Substitutions in a minibinder against a bacterial DNA repair methyltransferase

The target is the constitutive methylated-DNA--protein-cysteine methyltransferase from bacteria.

Target sequence: MSKKFFSKVYNLVSKIPQGKVATYGQIAAMLGEPKSARIVGWAMRSAPDNLHLPCHRVVNKSGGLSPDYVFGSSEFQRFLLESEGIIFRNDGRIDMEKCLWDGKS

Starting binder sequence: MLEYYKKLSKEERAKIQYAYIMTVKGYWAEANYYKNKDKARYEKAQANLEKERAKLREFIKDFALLQ

Structure prediction before any mutation:
């Protein structure tokens, strides 16, 4: 796992806008490593605090929330995302049709 | 408060938001630790958590108005 790949993950995550989310798999694919979603997860757990990354905007496939140990709890991650305007479905997953980042701007 | 936020760079806003997030996370962890151990400390941690969540929500709302 190259240090350069983690830096690319952090740079990309910093660009996720308020009110949008990205999946671990989407980030991996955008960086040319589509099978490396688990490694993106490790990068997020290792993210330096001084980068002030919006880690709560990175979510699981199909809009599932991250495991508790990454953000304290899925309830806390949901609170942050709802404060930013993220829409949740009745099954507790994010409405990805409305909230998934398209990777631009 | 909104005019003050207009002077901040995107990096400065991210730093402030991150600080709120980490404070809320700290109170969340404190509440979980005391939940079945110390009712008074649990209730204090929950009260602090709620106050800080409200500040974070207000900051996020104000930040969105600058976009």
């Amino acid at each position: 796992m190259s240090k350069k790949f983690f830096s690319k993950v952090y740079n990309l995550v910093s660009k996720i806008p308020q009110g949008k989310v990205a999946t671990y798999g989407q980030i991996a694919a955008m960086l040319g490593e589509p099978k490396s979603a688990r490694i993106v997860g490790w990068a997020m757990r290792s993210a330096p605090d001084n980068l002030h990354l919006p880690c709560h905007r990175v979510v699981n496939k199909s809009g599932g929330l991250s495991p508790d140990y990454v953000f304290g709890s899925s309830e806390f991650q949901r609170f942050l995302l709802e404060s930013e305007g993220i829409i949740f479905r009745n099954d507790g997953r994010i409405d990805m049709e409305k909230c998934l980042w398209d990777g631009k701007s | 408060m909104l005019e003050y936020y207009k002077k901040l760079s995107k990096e400065e806003r991210a730093k402030i938001q991150y600080a709120y997030i980490m404070t809320v996370k700290g109170y969340w962890a404190e509440a979980n630790y005391y939940k079945n151990k110390d009712k008074a400390r649990y209730e204090k941690a929950q009260a602090n958590l709620e106050k800080e969540r409200a500040k974070l929500r207000e900051f996020i709302k104000d930040f969105a108005l600058l976009q």

None of these binders has been made or assayed, so all structures and effects on binding are predictions.

The first variant carries W28V, in the binder's second helix, and ranks worse than the starting design, our initial baseline. Trp28 lies against Ser73, Glu75 and Phe76 of the target, whereas with valine the binder cannot be placed with confidence. A short, branched side chain probably cannot span the surface that the indole covers. Trp28 stays.

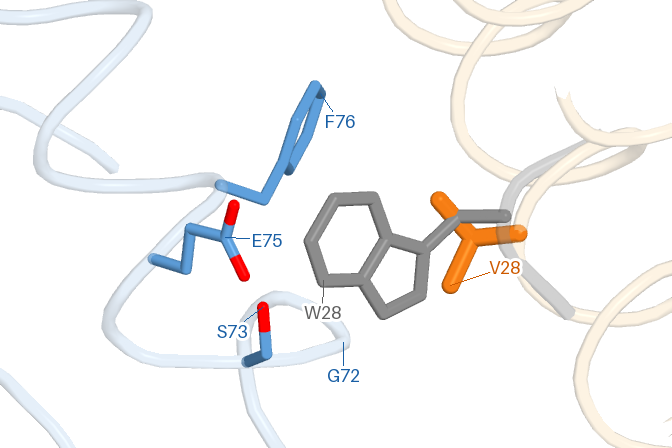
W28V laid onto the baseline pose near target Ser73, Glu75 and Phe76, with the old side chain gray, the new one orange and target residues blue. Only one of the repeated predictions is pictured each time, with dashes for its possible hydrogen bonds; the text counts only contacts that most of the models share.

Y18A, on the same helix, is predicted to diminish binding. The binder's Tyr18 rests against target Asp49 and His52 and also forms a hydrogen bond to Asp49. The alanine variant has no reliable pose to inspect, but a methyl group offers neither the ring nor the hydroxyl, which plausibly accounts for the loss. The baseline is unchanged.

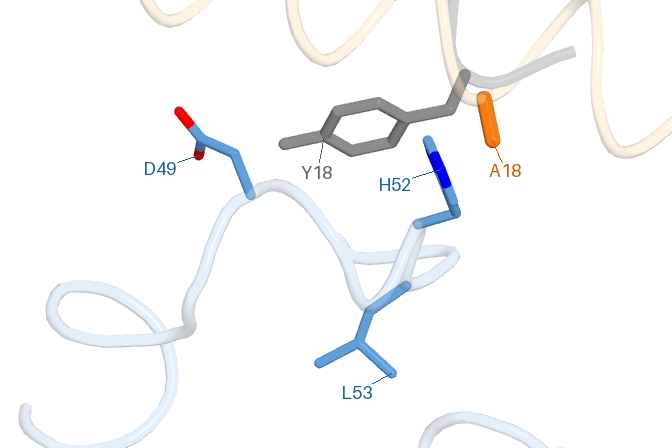
Y18A beside target Asp49, His52 and Leu53.

With L56Y, in the third helix, the modelled interaction gets much stronger. Leucine packs only against target Leu80, while tyrosine reaches Phe79, Leu80 and Ser83, suggesting that a broad ring fits this face of the target helix better. Elsewhere, binder Gln17 gains a hydrogen bond to target Arg57 and binder Lys25 meets target Phe76, although Trp28 loses its contact with target Ser73. This variant becomes the baseline.

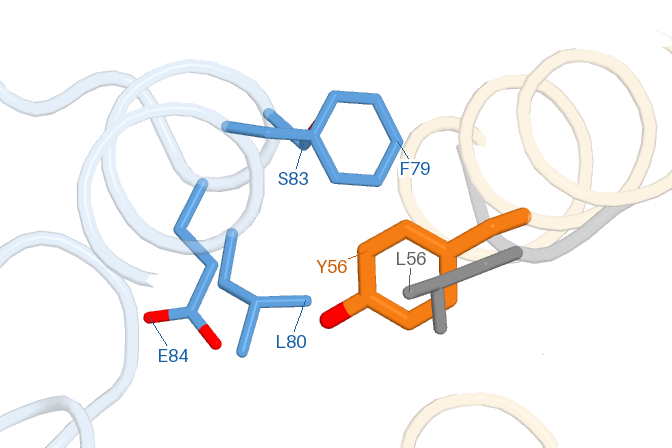
L56Y with target Phe79, Leu80, Ser83 and Glu84.

The next variant combines R53K and Y56F and ranks better. Lysine keeps arginine's contact with target Phe79, and phenylalanine touches the same target residues as tyrosine, so that packing does not need the hydroxyl. The binder's Ile60 also picks up target Gln18, through both packing and a backbone hydrogen bond. Either substitution could be responsible for the gain, and both are carried forward.

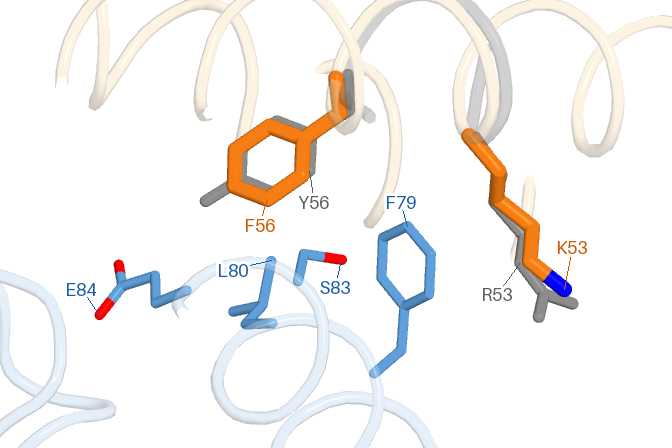
R53K and Y56F alongside target Phe79, Leu80, Ser83 and Glu84.

I21P together with F63H is expected to give a far weaker binder. In the baseline, Ile21 sits against target Phe76 and Leu80, while Phe63 only grazes target Gln18. The variant's position on the target is uncertain. Proline is the natural suspect, since it lacks the amide hydrogen that a helix uses and here replaces a hydrophobic contact residue, but its effect cannot be separated from that of the histidine. Neither is kept.

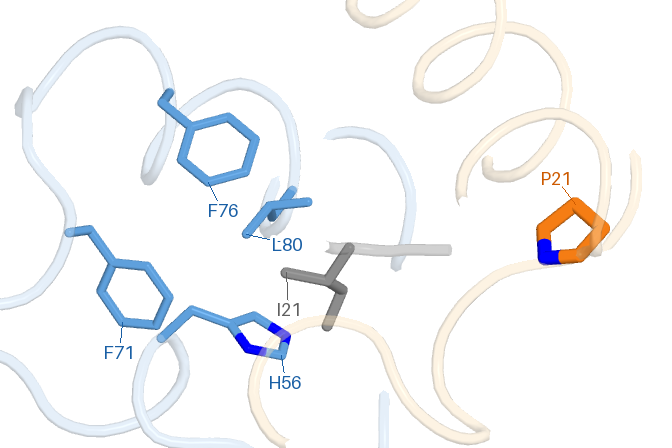
I21P superimposed on the baseline pose, with target His56, Phe71, Phe76 and Leu80.

W28I ranks far worse than the baseline. By now the binder's Trp28 covers target Glu75, Phe76 and Phe79, and isoleucine retains only Phe76. Binder Val24 loses touch with Phe79 as well. Taken with the earlier valine, this suggests that hydrophobicity alone is insufficient at position 28 and that the breadth of the indole matters. The tryptophan remains.

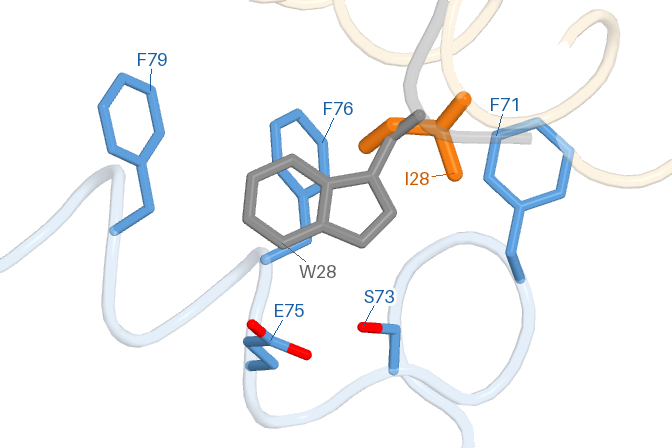
W28I among target residues including Glu75, Phe76 and Phe79.

The modelled interaction gets weaker with V24M. Methionine contacts target Phe76 and Phe79 just as valine does, but the binder's Trp28, one helical turn along, no longer reaches Phe79. The longer side chain may crowd its neighbor without adding a new partner of its own, and the baseline keeps valine.

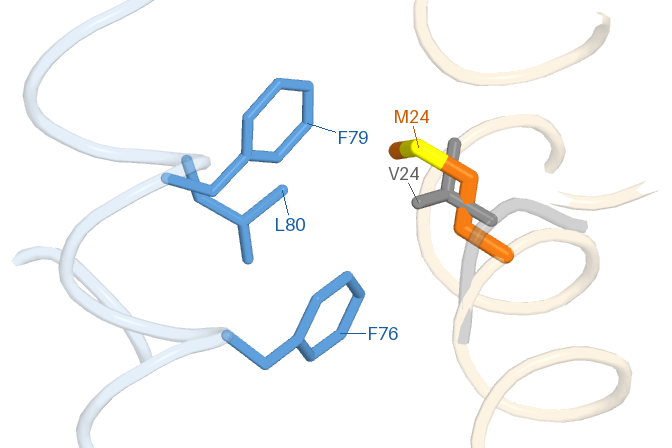
V24M facing target Phe76, Phe79 and Leu80.

Pairing V24M with A64R is also predicted to diminish binding. Met24 makes the same contacts as before, and Trp28 again loses target Phe79. In the third helix, Ala64 only skims target Gln18; arginine extends to Ser83, Glu84 and Gly85 too, but all of these contacts are faint. They apparently do not offset the methionine, and the pair is dropped.

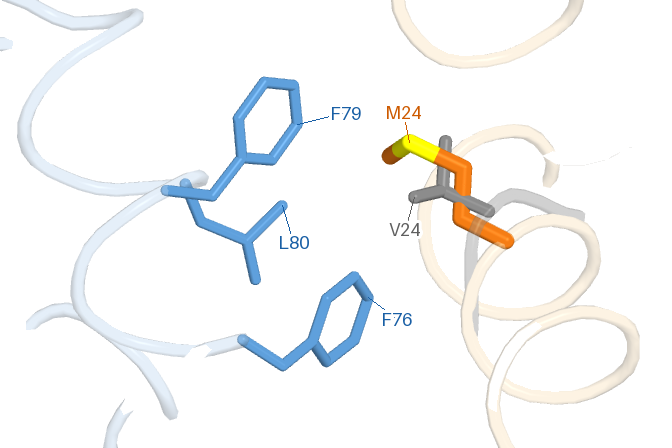
V24M, from the variant that also carries A64R, with target Phe76, Phe79 and Leu80.

A variant with K25R and W28I ranks worse. Arginine keeps the lysine's contact with target Phe76 and adds target Val70. Ile28, however, again holds only Phe76, and binder Val24 again comes away from target Phe79. Given how W28I fares alone, the missing indole is the likely cause. The baseline stands.

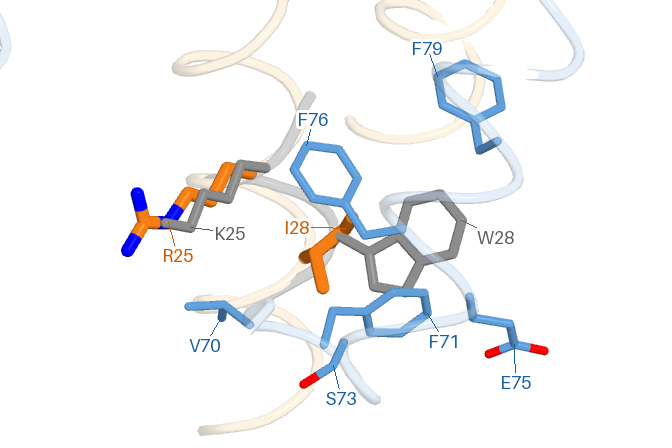
K25R and W28I near target Val70, Phe71, Glu75, Phe76 and Phe79.

F63M, near the end of the third helix, is predicted to boost binding. Both phenylalanine and methionine merely brush target Gln18, and the binder's Gln17 actually loses its hydrogen bond to target Glu84. The contacts therefore do not explain the improvement. Met63 joins Lys53 and Phe56 in the baseline.

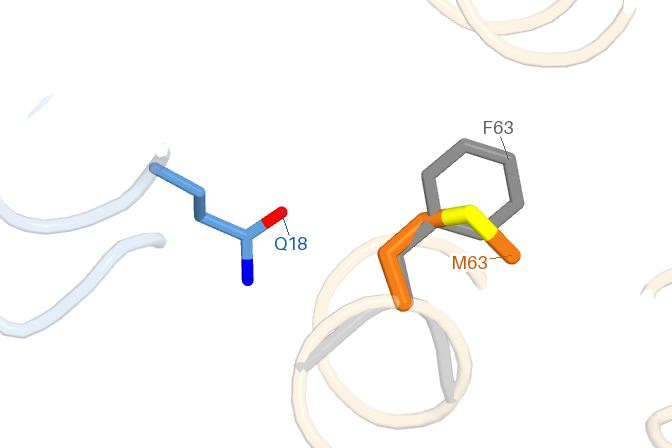
F63M next to target Gln18.

With K53E, the design is expected to be a much weaker binder. Lys53 lies against target Phe79, as arginine did before it, and the glutamate variant yields no dependable pose. Both basic residues offer a long aliphatic stretch and a positive charge, which can suit an aromatic ring. A shorter, negatively charged side chain is presumably a poor partner for it, so lysine stays.

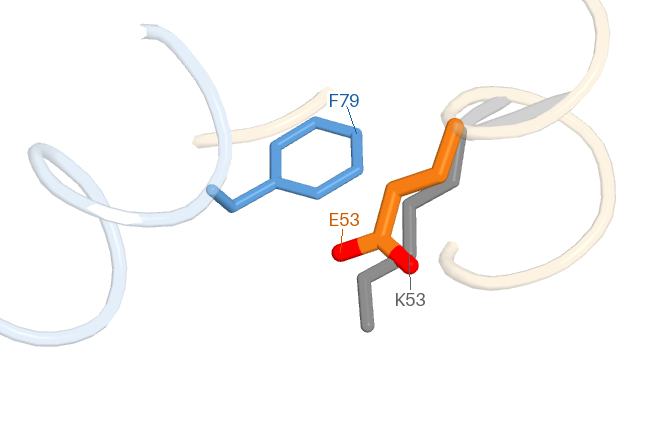
K53E overlaid on the baseline pose beside target Phe79.

I60L leaves the ranking essentially unchanged. Leucine preserves the backbone hydrogen bond to target Gln18 and the packing against Gln18 and Glu84, and it adds Ser83. Binder Gln17 regains its hydrogen bond to target Glu84, while the binder's Arg57 loses target Phe79. These shifts may roughly cancel, and the baseline retains isoleucine.

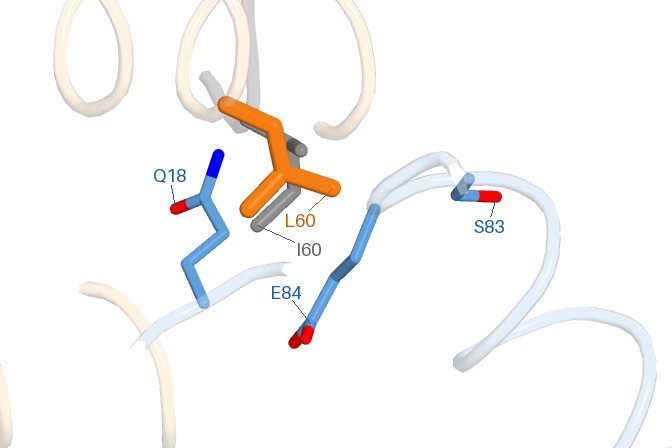
I60L with target Gln18, Ser83 and Glu84.

When A14N and Y18L are made together, the modelled interaction gets weaker. Position 14 makes only marginal contact with target His52 as either residue. Leu18 still packs against His52 but gives up both the packing and the hydrogen bond that tyrosine makes with target Asp49. That loss is a plausible cause and agrees with Y18A, though a contribution from Asn14 cannot be excluded. Neither goes forward.

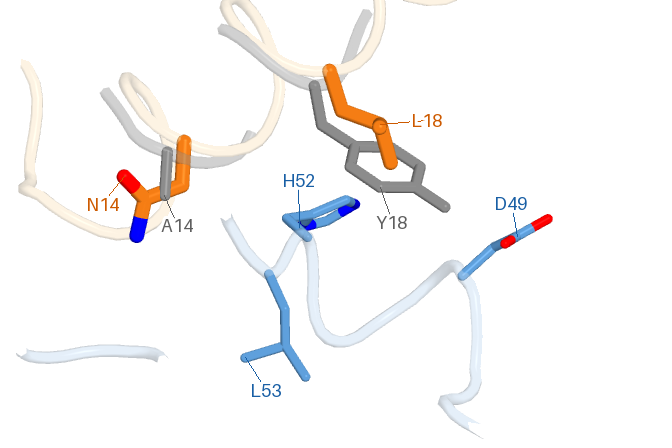
A14N and Y18L near target Asp49, His52 and Leu53.

V24P with K25F ranks worse. Phe25 touches target Phe71 and Phe76, as Lys25 does in the current baseline, while Pro24 keeps Phe76 but loses Phe79. The losses spread: binder Ile21 leaves Phe76, Trp28 leaves Phe79, and the binder's terminal Gln67 loses a hydrogen bond to the backbone of target Gln18. Distortion of the second helix by proline would fit this pattern, but neither substitution is tested alone. Both are discarded.

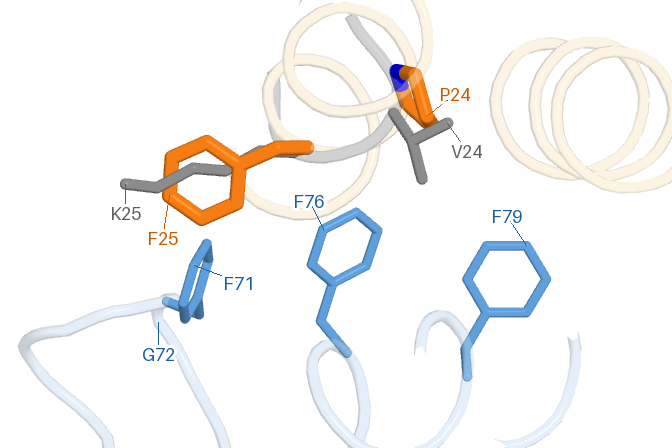
V24P and K25F with target Phe71, Gly72, Phe76 and Phe79.

I60E is predicted to diminish binding sharply. Glutamate keeps the backbone hydrogen bond to target Gln18 and trades packing on that residue for a further hydrogen bond, and binder Gln17 bonds to target Glu84 again. But the new side chain lies against target Ser83 and Glu84, bringing two negative charges close together. Since leucine is tolerated among the same neighbors, repulsion and lost hydrophobic character probably outweigh the added hydrogen bonds. Ile60 is retained.

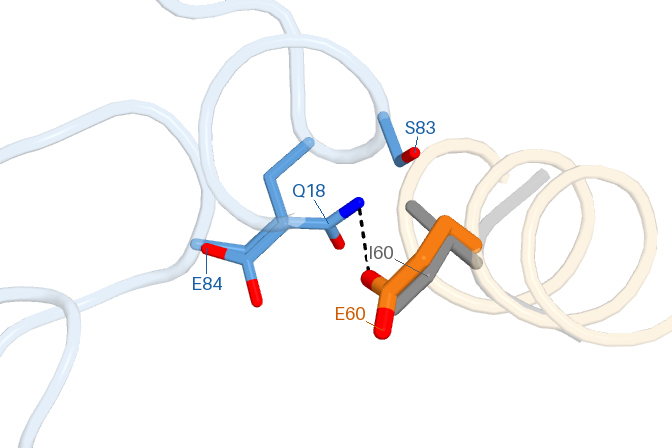
I60E beside target Gln18, Ser83 and Glu84.

Combining K25Y and M63Y gives a variant that ranks far worse. Tyr25 has the same target partners as lysine, Phe71 and Phe76, and Tyr63, like methionine, scarcely meets target Gln18. Elsewhere, Trp28 loses target Phe79 and Gln67 loses its bond to the Gln18 backbone, although Gln17 recovers its bond to target Glu84. The two rings may shift how the binder sits, but the contacts do not show which is at fault or why the penalty is so large. Neither is adopted.

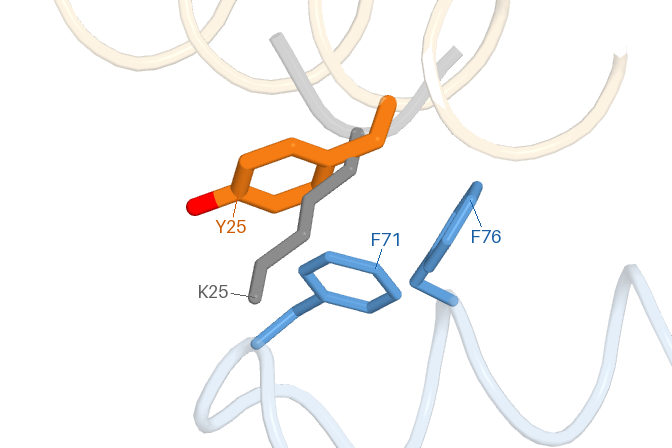
K25Y, from the variant that also carries M63Y, with target Phe71 and Phe76.

The best design of the series is thus the baseline established by F63M. It differs from the start by R53K, L56F and F63M, has a confidently modelled interface, and is expected to be a far stronger binder than the starting design.

Final binder sequence: MLEYYKKLSKEERAKIQYAYIMTVKGYWAEANYYKNKDKARYEKAQANLEKEKAKFREFIKDMALLQ

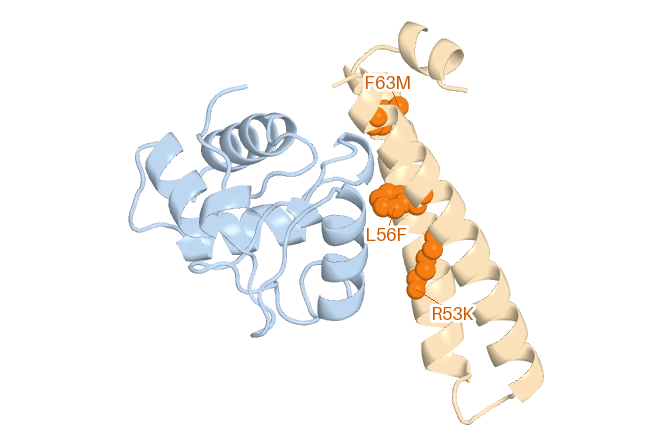
The final complex, with the target pale blue, the binder pale orange and the side chains that differ from the start as orange spheres.

Overall, the predictions favor a binder that covers the target's hydrophobic patch of Phe71, Phe76, Phe79 and Leu80 from two helices. On the binder's second helix, that means a broad tryptophan at 28, a compact valine at 24 and isoleucine at 21, with Lys25 alongside. On the third, it means an aromatic ring at 56 and a long, basic side chain at 53, which shares target Phe79 with the binder's Arg57. Around this core they favor Tyr18, which engages target Asp49 and His52, and isoleucine or leucine at 60, between target Gln18 and Glu84. Methionine is preferred to phenylalanine at 63, for no evident structural reason.

The predictions disfavor small branched residues at 28, methionine at 24, and glutamate at 53 or 60. Variants with proline in the second helix or an aromatic residue at 25 also rank worse, although these substitutions appear only in pairs. A useful check on any new variant is whether Trp28 still reaches target Phe79, since every variant seen to lose that contact ranks below its baseline.